# Fitting a minibinder to SsrA-binding protein

How does a small helical protein grip a surface where greasy side chains, exposed backbone and positive charges lie side by side? That is the problem posed by this site on SsrA-binding protein, the partner of tmRNA in bacterial ribosome rescue.

Target: MKDKHSDLVSNRRATHDYEILETFETGIVLQGTEIKSIRDHGATLQDAYVKVIHNELWLIGCNIAHYRFGNIHNHEEKRDRKLLMHKREIKKCKGAIQEKGLALIPLALYLKQGRIKVRIAIAKGKKSFDKRADLKERDDKRQMQQALKQQQY

Starting binder, 69 residues: GEEEEEEEGEDAMDAAQRFFDMVGEGKSAKSLRRAARRLRRLIKKEDVAGDTYLQEVDAIVEERAKAEQ

Backbone model:
């Protein structure tokens, strides 16, 4: 296995917002115009995530501009895309997201031997979830204290 | 450099990517069909989840074949 990849797209916010627990290499079902667009930096992963549906992985919300130069609109660019992965790895992903409250997220689109692959991860939204939980907890505490004053208990 | 990275060592994911490369290069339906058969064999041999994916692969080949009529 080669650790050196030519990343075409990276989801840099993923490692900021998530704790990465385990990564997997996947294939991706692409149309020819999408392949050209990805190689021309027309793809983004920042709002994308991965779902398991009927024992298959799907990349959701990945934006790939159509191949036409410079003026591709968001037409079909966020269609759901199938990912190829070994069944035993999918089973691990299914168990993780259903039992442990973890998420599947894409980390990168990269070239491996001239082919486009997607690196995905089982990730815990600890930083984002913990941050939002902390803020919600503080807001709930303040609202509770204010409600008690108004009810004059 | 000359490790065992021959096409005989190709796995299903490599075959899938090769198939898409061939689609993007405009390869004939005959070439795509041959690549699709190999991909199907590897997906089944390696126990890769790909039933719906194989249906889409077949649809791509059929569309290319119709365009060549």
């Amino acid at each position: 296995m080669k650790d050196k990849h030519s990343d075409l797209v990276s989801n840099r916010r993923a490692t900021h917002d998530y704790e990465i627990l385990e990564t997997f290499e996947t294939g991706i079902v692409l149309q020819g115009t999408e392949i050209k667009s990805i190689r021309d930096h027309g793809a983004t992963l920042q709002d994308a995530y991965v779902k398991v549906i009927h024992n298959e992985l799907w990349l959701i919300g990945c934006n790939i501009a159509h191949y036409r130069f410079g003026n591709i609109h968001n037409h079909e660019e966020k269609r759901d895309r199938k990912l190829l992965m070994h069944k035993r790895e999918i089973k691990k992903c299914k168990g993780a997201i259903q039992e442990k409250g973890l998420a599947l997220i894409p980390l990168a689109l990269y070239l491996k031997q001239g082919r486009i692959k997607v690196r995905i991860a089982i990730a815990k939204g600890k930083k984002s979830f913990d941050k939002r939980a902390d803020l919600k907890e503080r807001d709930d505490k303040r609202q509770m204290q204010q409600a008690l004053k108004q009810q004059q208990y | 450099g000359e490790e065992e990275e021959e096409e005989e060592g190709e796995d299903a994911m490599d075959a899938a990517q090769r198939f898409f490369d061939m689609v993007g290069e405009g390869k004939s339906a005959k070439s795509l069909r041959r690549a699709a058969r190999r991909l199907r064999r590897l997906i089944k041999k390696e126990d890769v989840a790909g039933d719906t994916y194989l249906q889409e692969v077949d649809a791509i080949v059929e569309e290319r074949a119709k365009a060549e009529q």

Every structure and every effect on binding here is computed, not measured. Each trial makes swaps in the template, the best binder so far.

## The central loop and its flanks

Trial 1 makes E46R, D47E and T52I. E46 grazes target H86, loop residue D47 meets target K87 by backbone hydrogen bond and salt bridge, and T52 hydrogen-bonds to target E56. Are these swaps likely to reinforce the interaction?

Prediction: No, likely undermined. No reliable pose emerges. Isoleucine lacks threonine's hydroxyl, one possible cause among several.

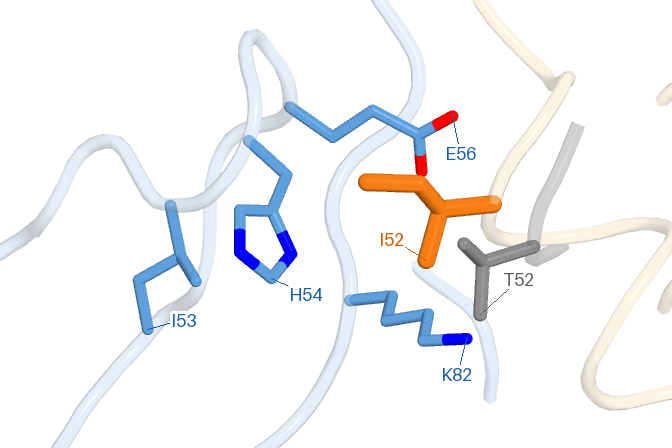
T52I near target E56 and K82, with the old side chain gray, the new orange and target residues blue. These views use one predicted model apiece and draw its polar contacts as dashes; a bond that most other predictions lack is treated as absent in the text.

## The first helix and its neighbours

Trial 2 changes positions with no lasting target contact. Do E4D, G24E and E25A make a weaker binder?

Prediction: No, a stronger one, which becomes the template. Only E24 reaches the target, lying against Q31 and hydrogen-bonding to the G32 backbone, so it is the likeliest contributor. Binder Q17 also bonds to the backbone of target L30.

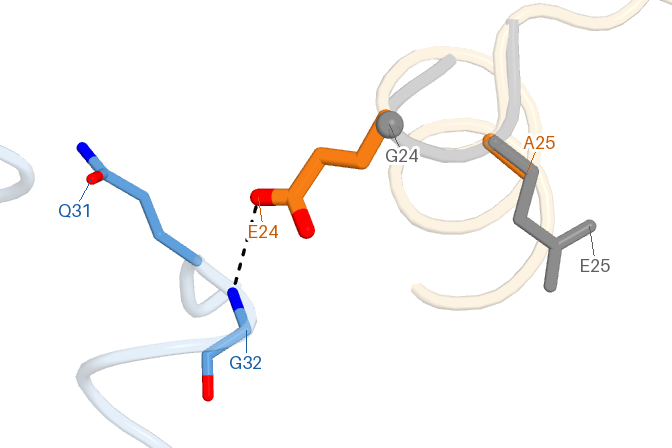
G24E and E25A near target Q31 and G32, with the old binder overlaid on the new pose.

Trial 3 makes D14Q, D47W and Y53M. D14 and D47 pair with target K117 and K87, while Y53 rests on target V29, K82 and L84. Is the binder likely to become stickier?

Prediction: No, likely far less sticky, with no dependable pose. Losing both acids and an aromatic ring may be too much at once.

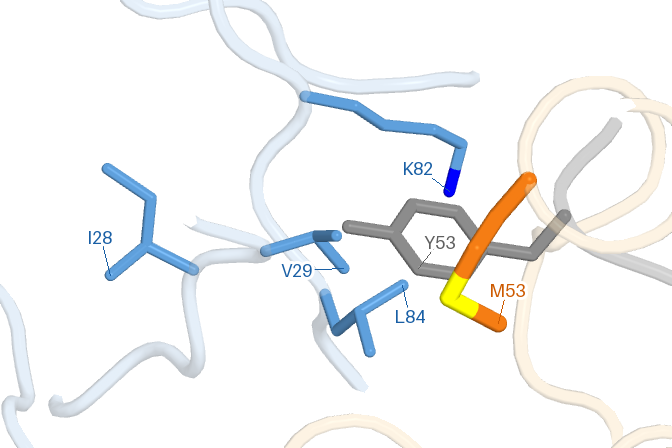
Y53M beside target V29, K82 and L84.

In trial 4, R18 brushes target R115 and D21 forms a salt bridge with it. Do R18K and D21S weaken the interaction?

Prediction: Yes, greatly, leaving the binder's placement uncertain. Serine may be too small to cover this patch, though its effect is not isolated.

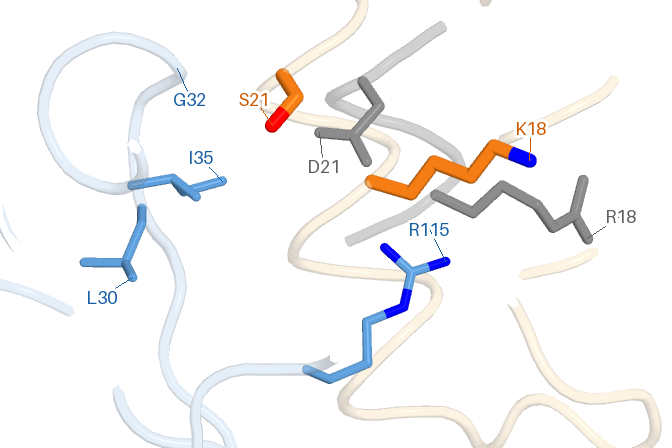
D21S and R18K near target I35 and R115.

Trial 5 makes Q17K, R18E and E24D. Q17 and E24 bond to target backbone, and Q17 and R18 lie by target R115. Is the interaction likely to be reinforced?

Prediction: No, likely badly undermined, without a trustworthy pose. Lysine may be repelled by target R115, and aspartate may lack glutamate's reach.

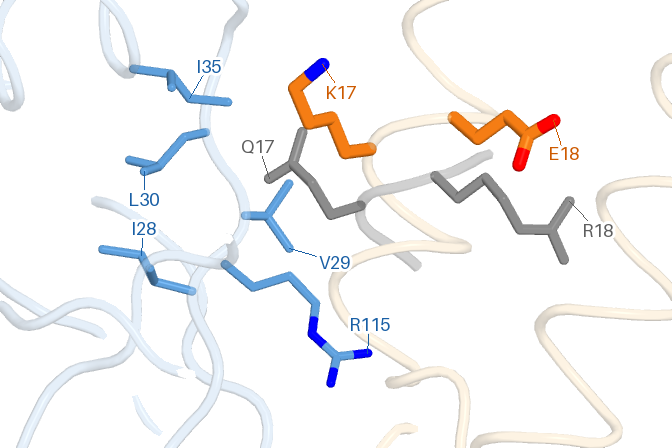
Q17K and R18E near target L30 and R115.

## Across the hydrophobic patch

Trial 6 makes F20I, D21E, G50A and Y53F. F20 and Y53 sit on target V29, with Y53 also bonding to its backbone. D21 pairs with target R115, and G50 skims target E56. Does this make a weaker binder?

Prediction: No, a stronger one, and the new template. I20 meets target Q31, E21 keeps the salt bridge, and F53 covers target V29 and L84. Binder Q17 switches its backbone partner to target I116. The tyrosine hydroxyl appears dispensable, but no single swap can claim the gain.

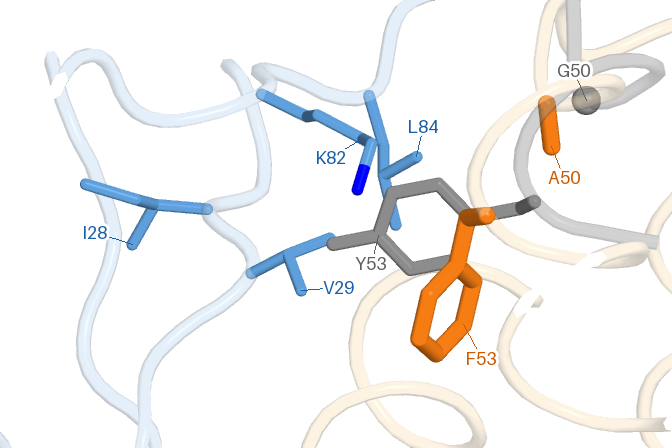
Y53F and G50A beside target V29 and L84.

In trial 7, E24 touches target G32 and pairs with target K36, while V48 leans on target L84. Are E24N and V48S likely to make the binder stickier?

Prediction: No, likely much less sticky. Both new side chains only graze the target. Shorter reach and lost hydrophobic cover could each matter.

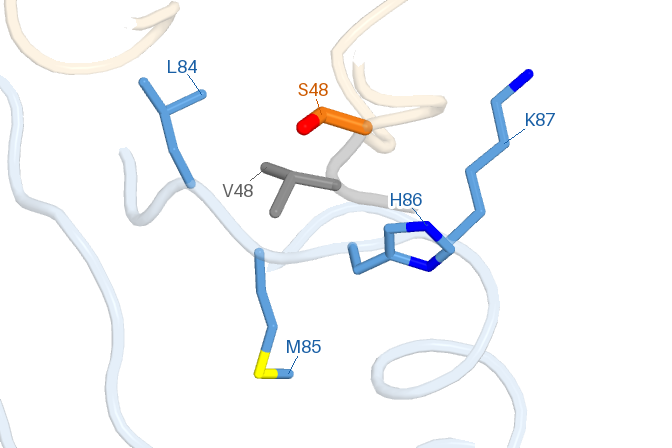
V48S near target L84, M85, H86 and K87.

In trial 8, M13 spans target T26, G27 and L84, and E21 pairs with target R115. Do M13I and E21Q weaken the interaction?

Prediction: Yes, sharply. I13 loses target T26, perhaps because branched isoleucine reaches less far. Q21 gives up the salt bridge with little packing in return.

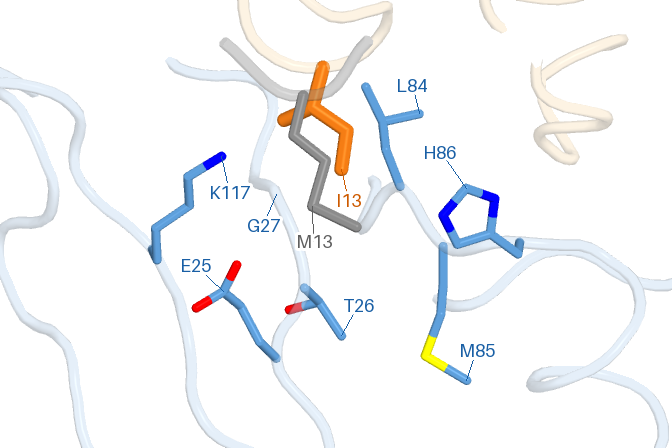
M13I near target T26, G27 and L84.

Trial 9 alters helix residues that make no steady target contact. Are A15L and Q55R likely to reinforce the interaction?

Prediction: Yes, likely reinforced, and both swaps enter the template. Neither engages the target, but binder Q17 and E21 now reach target I35. The effect may be indirect, through the seating of the helices.

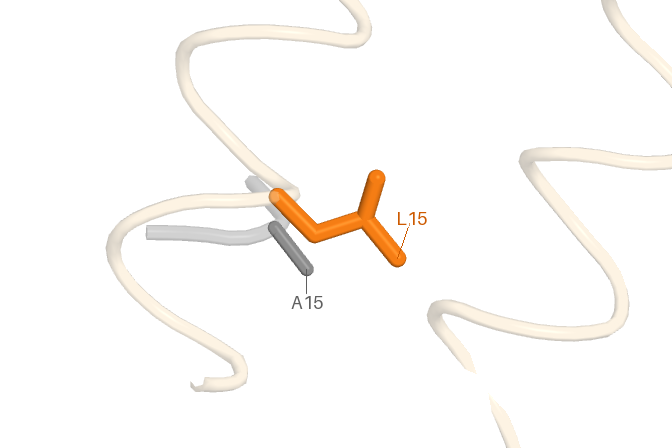
A15L, with no target residue close enough to draw.

## The third helix and the surrounding contacts

In trial 10, E10 brushes target R115, while T52 bonds to target E56 and rests against target W58 and K82. Do E10L and T52S make a weaker binder?

Prediction: Yes, weaker. S52 keeps the hydrogen bonds but loses the packing, L10 finds no partner, and the contacts with target I35 disappear. Either swap could be responsible.

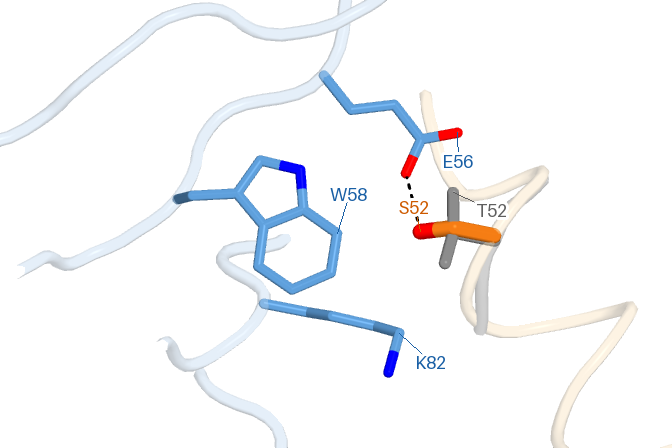
T52S beside target E56, W58 and K82.

Trial 11 makes Q17F, T52D and E56W. Q17 bonds to the backbone of target I116, T52 bonds to target E56, and the binder's own E56 pairs with target K82. Is the binder likely to become stickier?

Prediction: No, likely far less sticky, with no convincing pose. Phenylalanine cannot replace the amide's hydrogen bond, and aspartate would face a target acid.

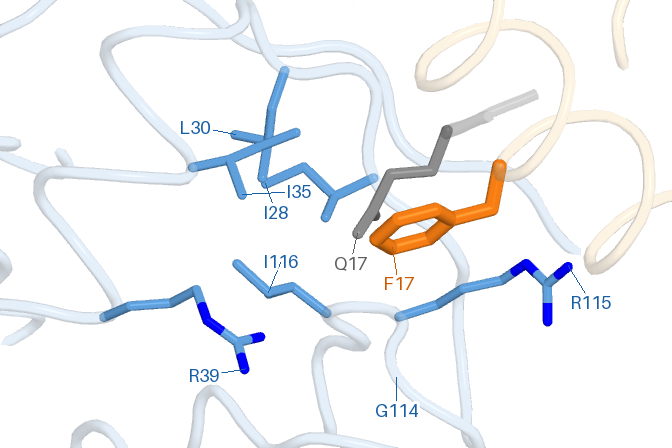
Q17F near target I35, R115 and I116.

Trial 12 makes E21Y, E24L, A49Q and E56Y. E21 pairs with target R39 and R115, E24 touches target G32, A49 bonds backbone to backbone with target M85, and binder E56 pairs with target K82. Does the interaction weaken?

Prediction: Yes, markedly. Y21 and L24 still touch the target, but Y56 does not. Q49 keeps its backbone bond while pressing on target E56, K87 and I90, possibly crowding the loop.

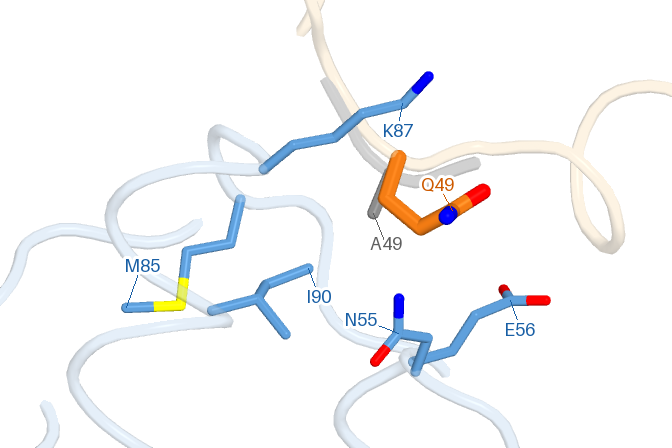
A49Q among target E56, M85, K87 and I90.

Trial 13 makes D11P, T52S and V61I. D11 skims target K117, T52 holds target E56, and V61 has no target partner. Is the interaction likely to be reinforced?

Prediction: No, likely undermined. S52 retains its hydrogen bonds, while P11 and I61 make no lasting contact. The contacts leave the cause unclear.

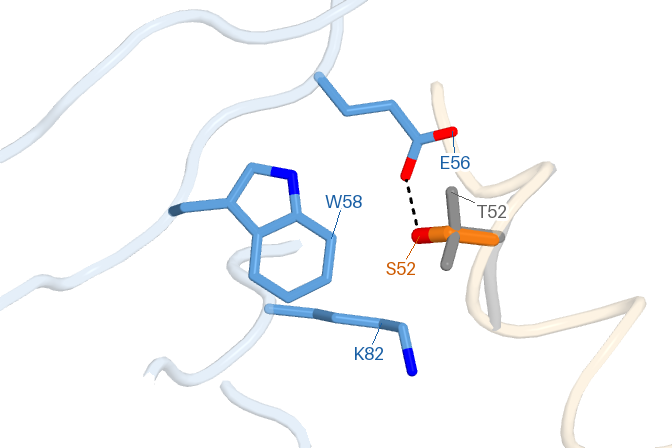
T52S near target E56, W58 and K82.

Trial 14 combines T52S, again facing target E56, with K66R, away from the interface. Does this make a weaker binder?

Prediction: No, binding is about unchanged, and the template stays. Serine again preserves the hydrogen bonds. It seems tolerated, which points to its companion swaps as the trouble in trials 10 and 13.

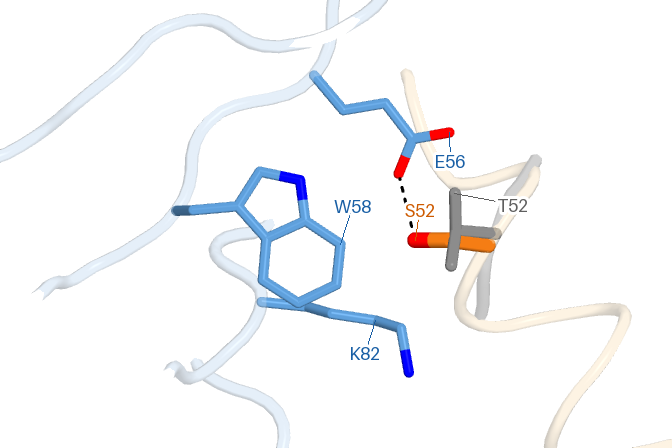
T52S with target E56, W58 and K82.

In trial 15, M13 lies across target T26, G27 and L84, and T52 sits by target E56 and W58. Are M13W and T52R likely to make the binder stickier?

Prediction: No, likely much less sticky. W13 adds target H86 and K117, and R52 reaches target H54, but binder Q17 loses its bond to target I116. Extra bulk may unseat the binder, so more contact need not mean a better fit.

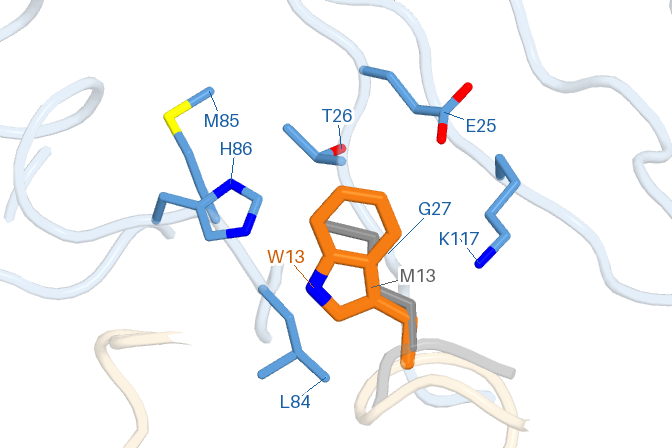
M13W among target T26, G27, L84, H86 and K117.

## Along the edges of the interface

Trial 16 makes A16I, E24R and D51N. A16 grazes target L84, E24 touches target G32, and D51 makes a backbone hydrogen bond to target E56 despite their like charges. Does the interaction weaken?

Prediction: Yes, severely, and no credible pose remains. Arginine near target K36 or crowding at position 16 could be the cause.

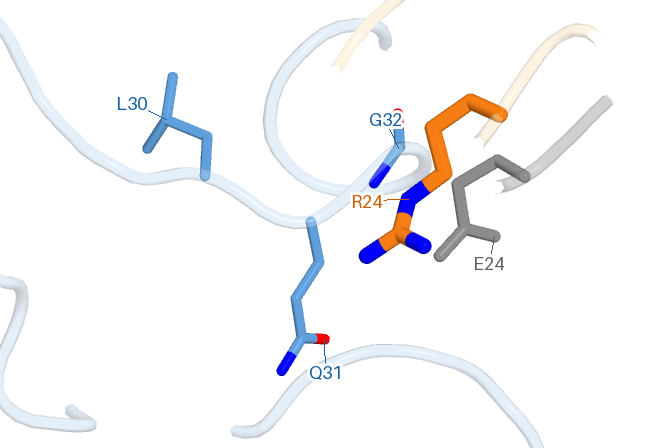
E24R near target L30, Q31 and G32.

In trial 17, E21 touches target I35 and pairs with target R39 and R115, while binder E56 pairs with target K82. Are E21L and E56A likely to reinforce the interaction?

Prediction: Yes, likely reinforced, giving a new template. L21 rests on target I35, A56 has no target contact, and binder Q17 adds a bond to the backbone of target I28. Exposed salt bridges often contribute little because water competes for the charges, so hydrophobic packing may more than replace them.

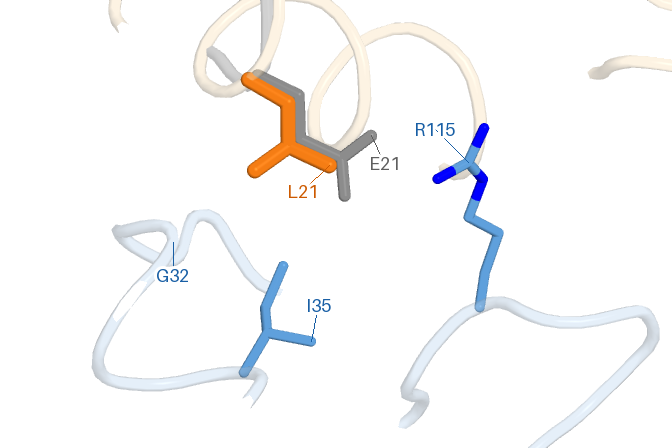
E21L near target I35 and R115, with the old binder overlaid on the new pose.

In trial 18, M13 covers target T26, G27 and L84, and R18 lies against target R115. Do M13D and R18W make a weaker binder?

Prediction: Yes, far weaker. The binder shifts, leaving W18 on target Y49 and D13 barely reaching target L148. The cost of burying an acid in methionine's place may drive the move.

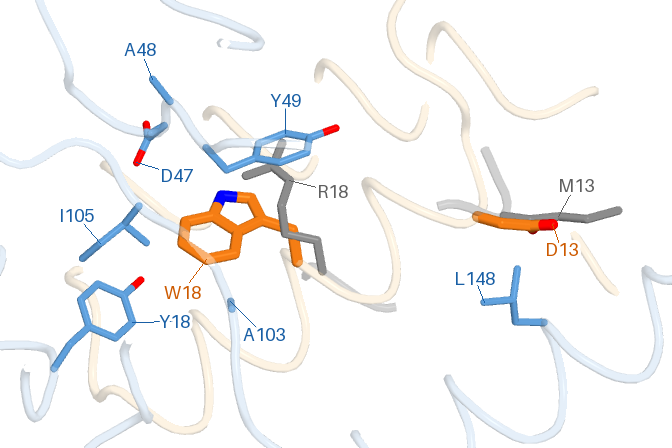
M13D and R18W near target Y49 and L148, with the old binder overlaid on the new pose.

Trial 19 makes A49V, A50L and R55L. A49 forms backbone hydrogen bonds with target K82 and M85, A50 skims target E56 and L84, and R55 has no target partner. Is the binder likely to become stickier?

Prediction: No, likely far less sticky. V49 presses on target E56, K87 and I90 and loses the M85 bond, while L50 meets target K82 and L84. As trial 12 suggests, this loop may have little spare room.

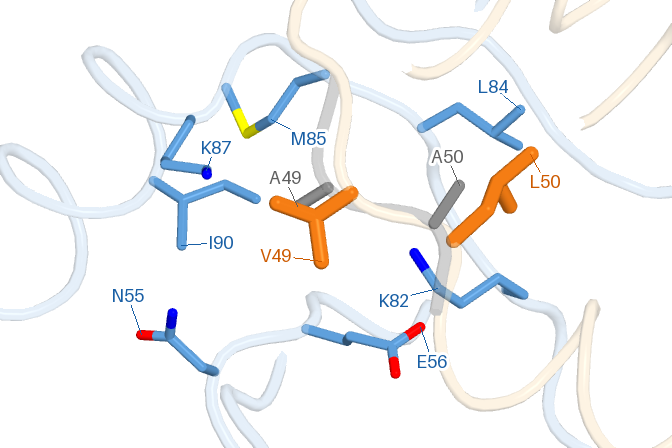
A49V and A50L near target K82, L84, M85 and K87.

## The interface as a whole

The best design comes from trial 17 and is predicted to bind far better than the start, with a confidently modelled interface. It carries E4D, A15L, F20I, D21L, G24E, E25A, G50A, Y53F, Q55R and E56A.

Final binder: GEEDEEEEGEDAMDLAQRFILMVEAGKSAKSLRRAARRLRRLIKKEDVAADTFLRAVDAIVEERAKAEQ

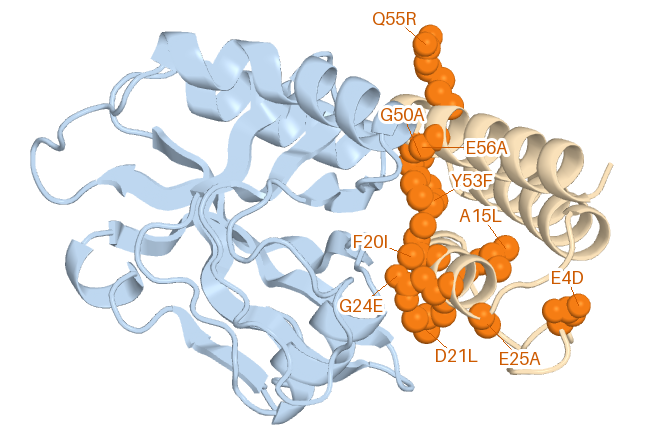
The final complex, with the target pale blue, the binder pale orange and changed side chains as orange spheres.

What does this target want? Since swaps come in groups, individual preferences remain inferences. The predictions favor moderately sized hydrophobic side chains: binder M13 on target T26, G27 and L84, binder I20 and F53 on target V29, and binder L21 on target I35.

They also favor polar groups that reach target backbone, with binder Q17 bonding to target I28 and I116, and binder E24 to target G32. Binder acids E7 and D14 complement target R115 and K117. In the loop, D47 and a small A49 pair backbones with target K87 and M85, and position 52 suits a small hydroxyl side chain facing target E56.

The predictions disfavor bulk at binder positions 49 and 52, a charged, branched or oversized replacement for M13, and loss of Q17 or E24. Salt bridges from positions 21 and 56 appear expendable, though designs with a large aromatic residue at either fare poorly.